# Mutating an antibody Fv against antibiotic biosynthesis monooxygenase

The target was antibiotic biosynthesis monooxygenase from a Flavobacteriales bacterium.

Target sequence: MFAKTPKPPYFTVVFTSQRTRVEEGYTEMNDSLWNDAQKLGGFLGSESLRNEDGFGVTVLYFKDMETIQEWSKYQKHLRTKEMGKRKWYEGYRVRIGKVEREYGMG

Starting Fv, numbered sequentially along its heavy (H:) and light (L:) chains: VH: DVQLKQSGSSLVQPSQSLSVTCTVSGFSLSRYFIHWVRQSPGKGLEWLGVIYSDDDIRYNAAFISRLSITKDNSKSQVFFKMNSLQARDTAIYYCARLERKPPSDYRGDYWGQGTSVTVSS VL: DIQVTQTPSSLSASLGGKVTITCKTSQDIISNLAWYQHKPGKGPRLLIHYATDLQPGIPSRFSGSGSGRDYSFSISNLEPEDIATYYCLQLYGPFTFGGGTKLEIK

The predicted pose of the binder on its target:
Amino acid sequence: MFAKTPKPPYFTVVFTSQRTRVEEGYTEMNDSLWNDAQKLGGFLGSESLRNEDGFGVTVLYFKDMETIQEWSKYQKHLRTKEMGKRKWYEGYRVRIGKVEREYGMG
Amino acid sequence: DVQLKQSGSSLVQPSQSLSVTCTVSGFSLSRYFIHWVRQSPGKGLEWLGVIYSDDDIRYNAAFISRLSITKDNSKSQVFFKMNSLQARDTAIYYCARLERKPPSDYRGDYWGQGTSVTVSS
Amino acid sequence: DIQVTQTPSSLSASLGGKVTITCKTSQDIISNLAWYQHKPGKGPRLLIHYATDLQPGIPSRFSGSGSGRDYSFSISNLEPEDIATYYCLQLYGPFTFGGGTKLEIK
């Protein structure tokens, strides 16, 4: 299902990751990321997909950089806590972009 | 099934405190937020505050000096306390699981049955 | 804090008619607005989520529209069961209800 975003400009955060084989506790951690974004009025929605090999992409949409900075404080706190256990991610990349235009079908 | 059950109605003397316990089932307080809302005669619905899944709290600025919201995740309980009640605080107090999500991810809202509070004048 | 101005505070309308209620916000809330029905002796009932999305089981004669700072809610083909007080709720920042609109059927 496509996120409902306003007319550009707005911002995106693309989180790509490679999972470990560990499933214990992941759903709870992933839900926590959603809950952190929900605190932020400038959060516009997200789209995500994860394959069977554990490679995944989540695209989050935000009104402005201030909102992303607030969200990144929650994300860093969560990652520091969870990465200290080395449970869920073999690696990840975070890319932040400005959406200047959009078009689509459907 | 998602349920929120509130402690029963109370009669409160002016300047005393109100305490309401919201016991939840069908979901974890470590994953969802609990909001508090009241409905007063003549004033309608007012949002009072929220306790987040990570125990962070936000209060309505008009009530912040006299509200305390806490929870115990292991007991699935949220505790609402409001001090210094006056006649204007007579209302039905609700706990609710409310969400702000895109329509595709939205699971609806869930409300407690309400706790009727009367402040004697 | 985000201020919400709901108008009118009361309405009187005929069966089969149409009414419109508006909510204006002090800042852009990016469609983070819900509409609730409240009847005496019952808890609030969510009608519309995300400004326009009708909840399951709510008749199609209820509708919502708007964006930015300006939102509208309409009931067409009024029925006796529609006697209630209606509220908007902004969900962008710390939540704020509108002042309510008491609907009477003459």

All structures and binding effects described here were computed, and none were measured.

## Step 1: H:aspartate 105 to leucine

Changing H:aspartate 105 to leucine was predicted to impair binding. In CDR-H3, H:Asp105 had only grazed target Trp34. Leucine might have suited that aromatic ring, but the mutant could not be placed reliably on the target. So slight an original contact did not explain the loss, and the starting design remained the parent.

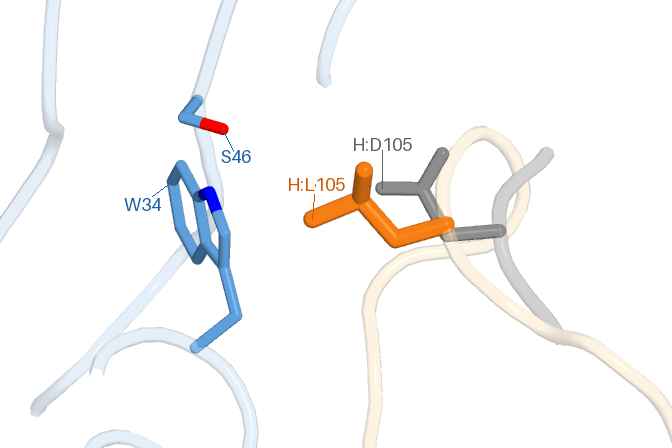
H:aspartate 105 to leucine is shown near target Trp34 and Ser46, with the old side chain gray, the new one orange and target residues blue. The close-ups each come from a single predicted structure, whose polar contacts are dashed; the text counts only contacts that most of the models share.

## Step 2: H:arginine 100 to aspartate and H:proline 103 to phenylalanine

Two CDR-H3 mutations, H:arginine 100 to aspartate and H:proline 103 to phenylalanine, together ranked lower than the parent. H:Arg100 had hydrogen-bonded to the backbone of target Gln38, Leu40 and Phe43, whereas aspartate held no stable contact. H:Pro103 had brushed target Lys4, and in a shifted pose phenylalanine lay against target Trp34, Gln38, Phe43 and Ser46.

The new packing may have failed to repay the lost hydrogen bonds, since aspartate cannot donate to backbone carbonyls as arginine does. Neither mutation was tested alone, and both were dropped.

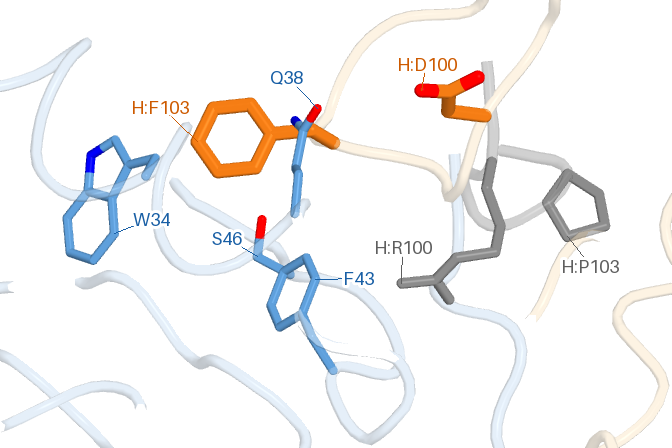
H:arginine 100 to aspartate and H:proline 103 to phenylalanine appear with target Trp34, Gln38, Phe43 and Ser46, the old binder laid onto the new pose.

## Step 3: L:tyrosine 92 to serine

With L:tyrosine 92 changed to serine, the Fv was predicted to bind worse. This CDR-L3 tyrosine had rested on target Gly41 and Gly42, a loop segment where the absence of side chains leaves the backbone exposed. Serine was probably too small to cover that surface, though the mutant's position was too uncertain to confirm this. Tyrosine stayed.

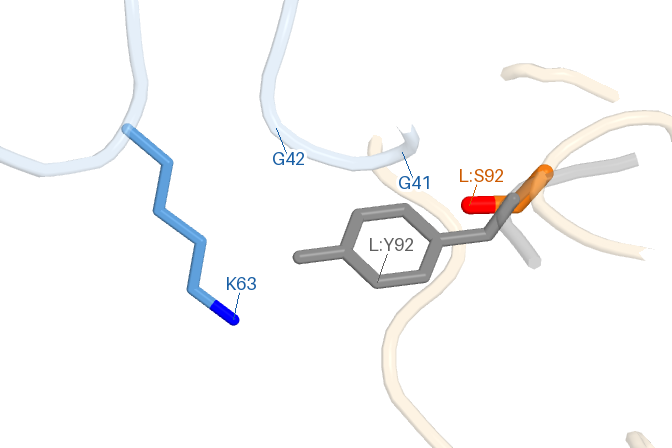
L:tyrosine 92 to serine is drawn beside target Gly41, Gly42 and Lys63.

## Step 4: H:phenylalanine 33 to tyrosine

The mutation of H:phenylalanine 33 to tyrosine, in CDR-H1, was computed to be unfavorable. Phenylalanine had leaned on Asn35 and Gln38 of a target helix. Tyrosine touched target Asn35 and Lys39 instead and hydrogen-bonded to the Asn35 backbone, while H:Arg100 gained a bond to the Lys39 backbone.

The added bonds did not account for the outcome. Possibly the cost of stripping water from the hydroxyl, or of leaving target Gln38, outweighed them. The parent was unchanged.

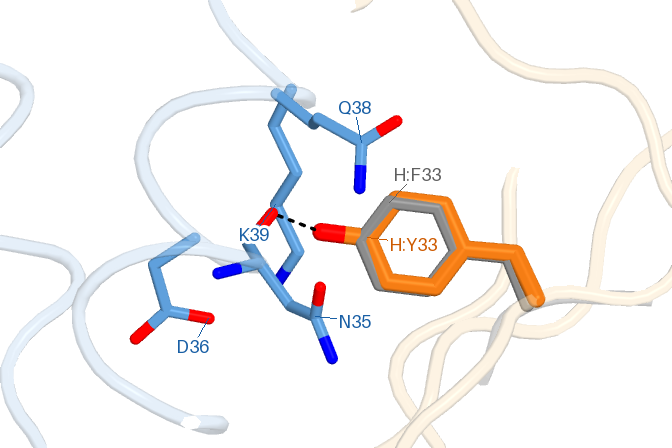
H:phenylalanine 33 to tyrosine is shown with target Asn35, Asp36, Gln38 and Lys39.

## Step 5: H:tyrosine 52 to phenylalanine

Mutating H:tyrosine 52 to phenylalanine left predicted binding about the same. At this CDR-H2 position, either ring lay against target Lys39, whose long hydrocarbon stem can offer a nonpolar surface. The hydroxyl therefore seemed to contribute little. With no gain, the parent kept its tyrosine.

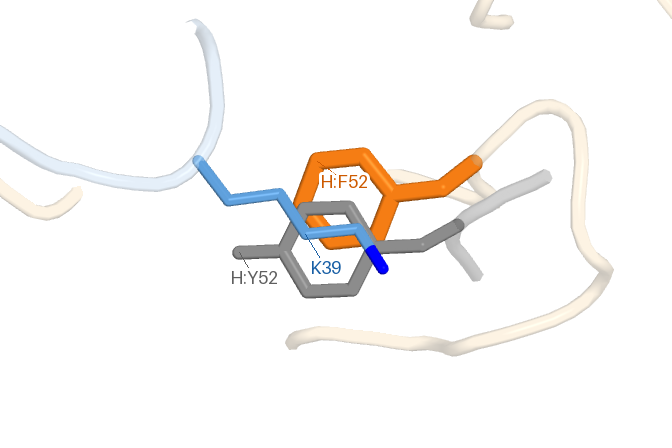
H:tyrosine 52 to phenylalanine is drawn next to target Lys39.

## Step 6: H:arginine 31 to aspartate

Changing H:arginine 31 to aspartate was predicted to destabilize the complex greatly. From CDR-H1, arginine had formed a salt bridge with target Asp31 and used its own backbone to hydrogen-bond to target Asn35. No dependable binding geometry emerged for the mutant. The likely cause was that reversing the charge turned an attraction into a repulsion between carboxylates. Arginine was retained.

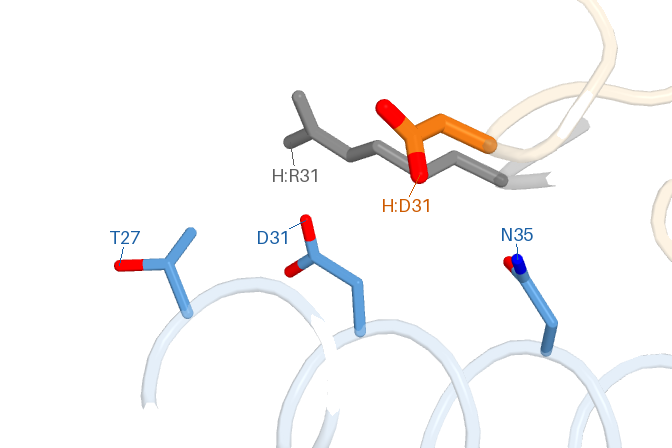
H:arginine 31 to aspartate appears with target Thr27, Asp31 and Asn35.

## Step 7: L:tyrosine 92 to lysine

The variant taking L:tyrosine 92 to lysine ranked far lower and was discarded. The ring that had covered target Gly41 and Gly42 was gone, and the complex could not be modelled with confidence. Lysine had the length that serine lacked, so reach alone seemed insufficient. Its charge may have been poorly tolerated near the glycines and target Lys63.

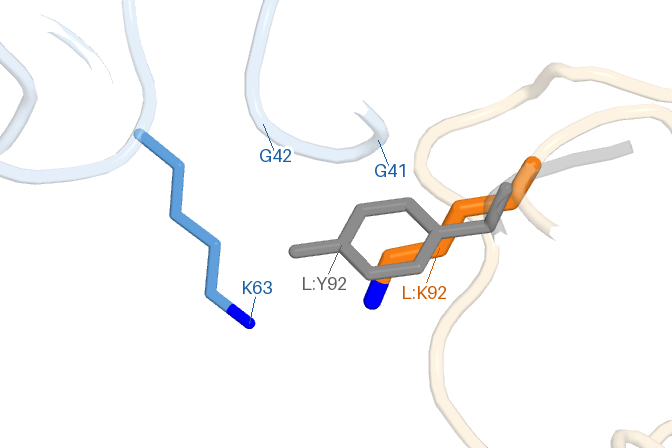
L:tyrosine 92 to lysine is shown beside target Gly41, Gly42 and Lys63.

## Step 8: H:tyrosine 52 to arginine

Mutating H:tyrosine 52 to arginine was computed to be strongly unfavorable. Tyrosine had rested against target Lys39, while the mutant had no trustworthy placement. Arginine would have removed the aromatic ring and brought a positive charge toward the lysine, either of which could explain the decline. The parent stood.

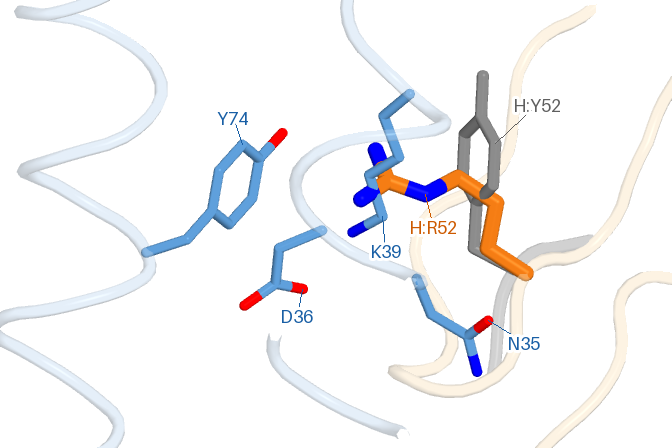
H:tyrosine 52 to arginine appears with target Asn35, Asp36, Lys39 and Tyr74, the variant laid onto the earlier design's pose.

## Step 9: H:tyrosine 52 to asparagine

After the mutation of H:tyrosine 52 to asparagine, the Fv was predicted to bind much worse. Its position was again unresolved, although asparagine carried no charge to repel target Lys39. Read alongside phenylalanine and arginine, this suggested that the site needed a broad, largely nonpolar face against the lysine. Tyrosine remained.

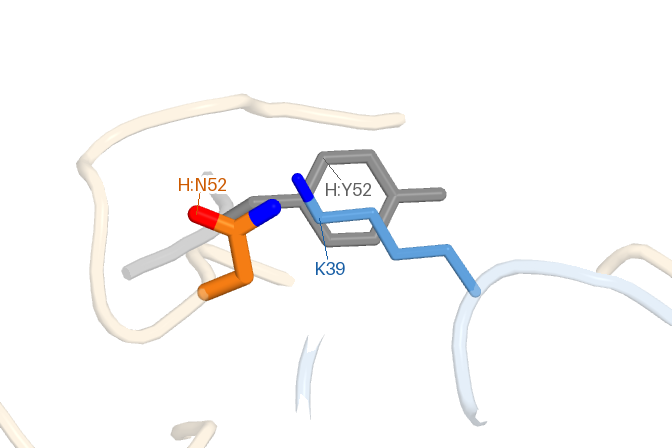
H:tyrosine 52 to asparagine is shown next to target Lys39.

## Step 10: H:aspartate 56 to glutamate

Changing H:aspartate 56 to glutamate was predicted to improve binding. The CDR-H2 aspartate had hardly reached target Lys39. Glutamate formed a salt bridge with that lysine and a hydrogen bond with target Tyr74. The charge was unchanged, so the benefit probably came from the extra methylene carrying the carboxylate within range of its partners. This variant became the parent.

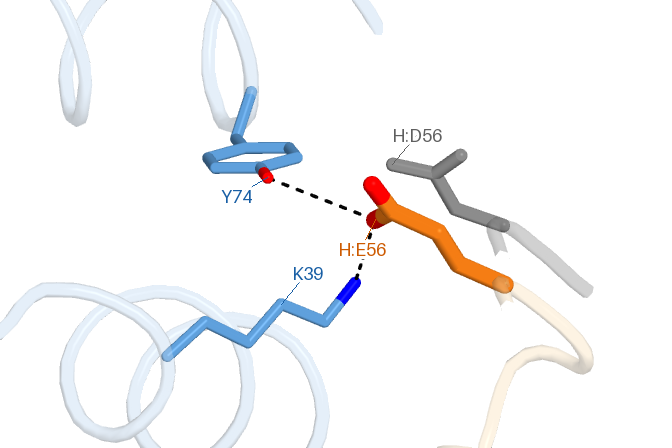
H:aspartate 56 to glutamate is drawn with target Lys39 and Tyr74.

## Step 11: L:tyrosine 50 to histidine

The mutation of L:tyrosine 50 to histidine, in CDR-L2, ranked higher and was carried forward. Tyrosine had lain against Lys4, in the target's N-terminal loop, and hydrogen-bonded to its backbone. Histidine kept the packing but lost the bond. The smaller ring may have fitted more comfortably, but the contacts gave no clear reason for the gain.

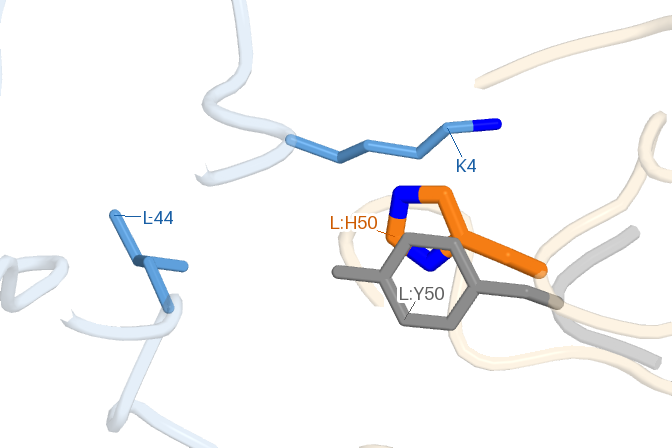
L:tyrosine 50 to histidine is shown with target Lys4 and Leu44.

## Step 12: H:serine 53 to leucine

Mutating H:serine 53 to leucine, in CDR-H2, was predicted to destabilize the complex. Serine had hydrogen-bonded to target Asn35. Leucine bonded to that residue through its backbone and pressed its side chain against target Asp31 and Asn35.

The pose moved, and H:Glu56 gained packing against target Lys39. However, H:Arg31 lost its backbone bond to target Asn35, and H:Arg100 lost bonds to the backbone of target Gln38 and Lys39. Making room for leucine apparently cost more than it returned in this parent, which was kept.

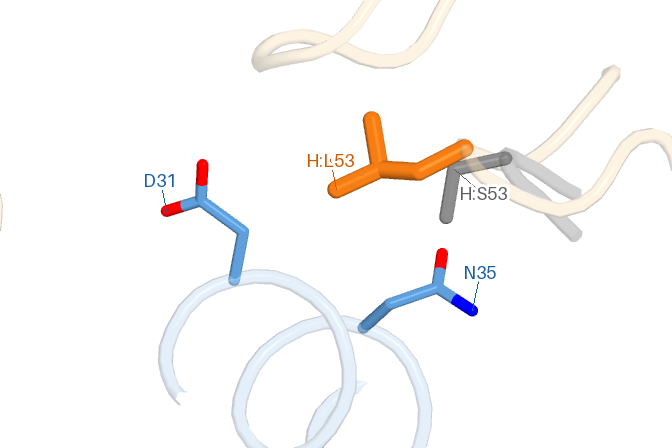
H:serine 53 to leucine appears beside target Asp31 and Asn35.

## Step 13: H:tyrosine 52 to glutamate and L:tyrosine 92 to glutamine

Combining H:tyrosine 52 to glutamate with L:tyrosine 92 to glutamine was predicted to impair binding severely. The rings had covered target Lys39 and the Gly41–Gly42 segment, respectively, and without them no convincing complex was found. Glutamate could in principle have paired with the lysine, but that did not rescue the variant. The result matched earlier polar replacements at both sites, although neither mutation could be blamed individually. Both were rejected.

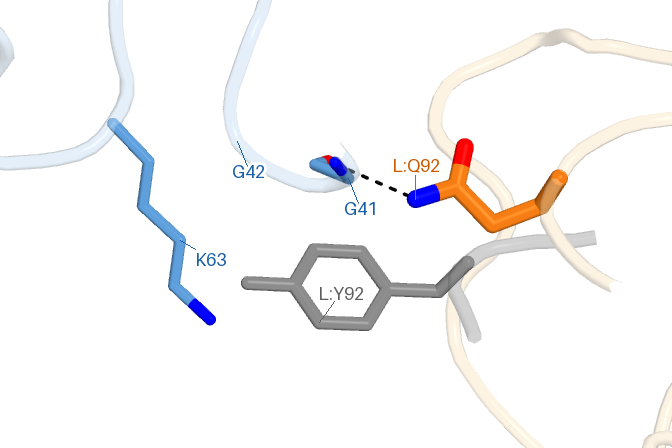
L:tyrosine 92 to glutamine is shown with target Gly41, Gly42 and Lys63.

## Step 14: H:serine 53 to leucine and L:asparagine 32 to lysine

Together, H:serine 53 to leucine and L:asparagine 32 to lysine were computed to be favorable, giving a new parent. In place of serine's bond to target Asn35, leucine bonded through its backbone and contacted target Asp31, Trp34 and Asn35. In CDR-L1, asparagine had only skimmed target Gly41, whereas lysine hydrogen-bonded to the backbone of target Gly41 and Phe43.

As the pose shifted, H:Phe33 met target Trp34, H:Asp54 bonded to target Asn35, and H:Glu56 settled against target Lys39. Hydrogen bonds were lost from H:Arg31 to target Asn35, H:Glu56 to target Tyr74, and H:Arg100 to the target Gln38 backbone.

Leucine alone had ranked lower on the same parent, so adding lysine made the difference, plausibly because its long side chain could reach the loop's carbonyls. Whether lysine needed the leucine was not tested.

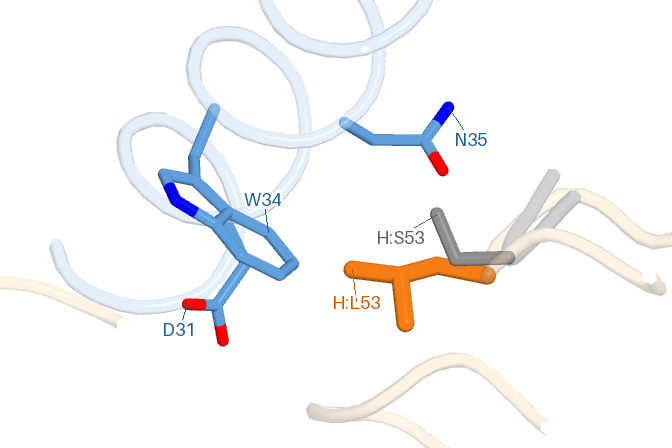
H:serine 53 to leucine is drawn with target Asp31, Trp34 and Asn35.

## Step 15: L:tyrosine 92 to methionine

The variant taking L:tyrosine 92 to methionine ranked about level with the parent and was not adopted. Tyrosine had covered target Gly41 and Gly42, while methionine touched only Gly41. An aromatic ring thus appeared dispensable, at least in this parent. Given the serine and lysine results, the site seemed to favor a sizeable, mostly nonpolar side chain.

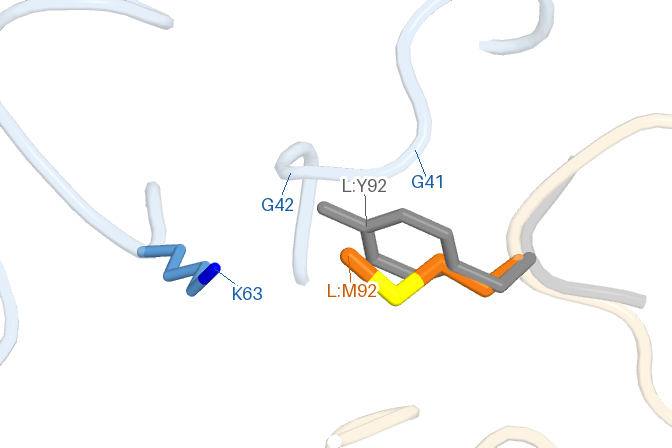
L:tyrosine 92 to methionine appears beside target Gly41, Gly42 and Lys63.

## Step 16: H:phenylalanine 33 to leucine

Changing H:phenylalanine 33 to leucine was predicted to stabilize the complex, and the mutation was kept. Phenylalanine had contacted target Trp34, Asn35 and Gln38. Leucine retained Trp34 and Gln38, while H:Tyr52 gained contact with target Asn35 and Gln38. A smaller hydrophobic residue may have let the neighboring ring approach the helix, a reading consistent with the larger, more polar tyrosine ranking lower at position 33 earlier.

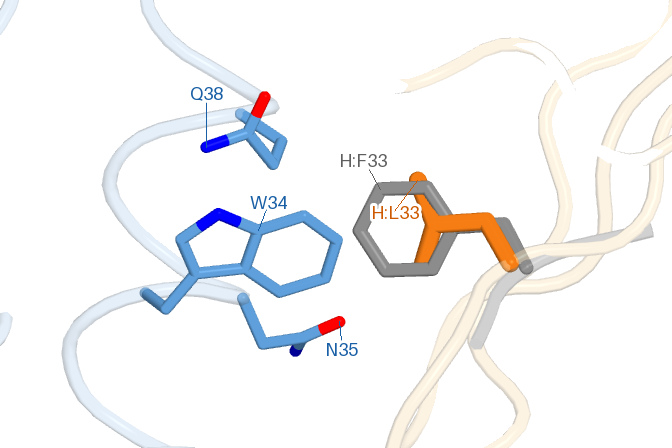
H:phenylalanine 33 to leucine is shown with target Trp34, Asn35 and Gln38.

## The final design

The best design came from step 16 and carried H:Leu33, H:Leu53, H:Glu56, L:Lys32 and L:His50. It ranked far higher than the starting Fv, and its interface was predicted with confidence.

Final sequences: VH: DVQLKQSGSSLVQPSQSLSVTCTVSGFSLSRYLIHWVRQSPGKGLEWLGVIYLDDEIRYNAAFISRLSITKDNSKSQVFFKMNSLQARDTAIYYCARLERKPPSDYRGDYWGQGTSVTVSS VL: DIQVTQTPSSLSASLGGKVTITCKTSQDIISKLAWYQHKPGKGPRLLIHHATDLQPGIPSRFSGSGSGRDYSFSISNLEPEDIATYYCLQLYGPFTFGGGTKLEIK

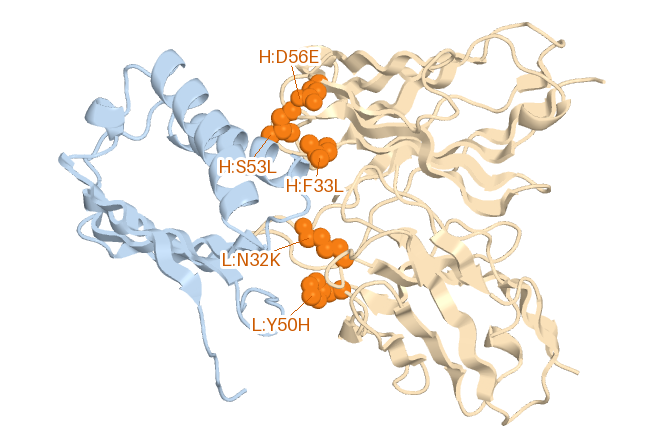
The whole final complex is shown with the target pale blue, the binder pale orange and side chains that differ from the start as orange spheres.

## What the predictions favored for this target

Along the target helix, the predictions favored nonpolar packing flanked by complementary charges. H:Leu33 and H:Leu53 lay against target Trp34, and H:Glu99 and H:Lys101 also touched it. Target Asp31 paired with the positive H:Arg31 and H:Lys101. Target Lys39 suited an aromatic ring at H:52 and carboxylates at H:54 and H:56, with glutamate preferred at the latter. H:Arg58 bonded to its backbone, while H:Arg100 was no longer among the main contacts.

At the target's glycine loop, the predictions favored a long hydrogen-bond donor, L:Lys32, and tyrosine or methionine at L:92. Nearby, L:Ile30 rested on target Leu44 and Lys63. Target Lys4 suited histidine at L:50 and a salt bridge from L:Asp53.

The changes to avoid were a negative charge at H:31, small polar or charged replacements at H:52 and L:92, tyrosine at H:33, leucine at H:105, and the pairing of H:Asp100 with H:Phe103. Leucine at H:53 was favored only when accompanied by L:Lys32.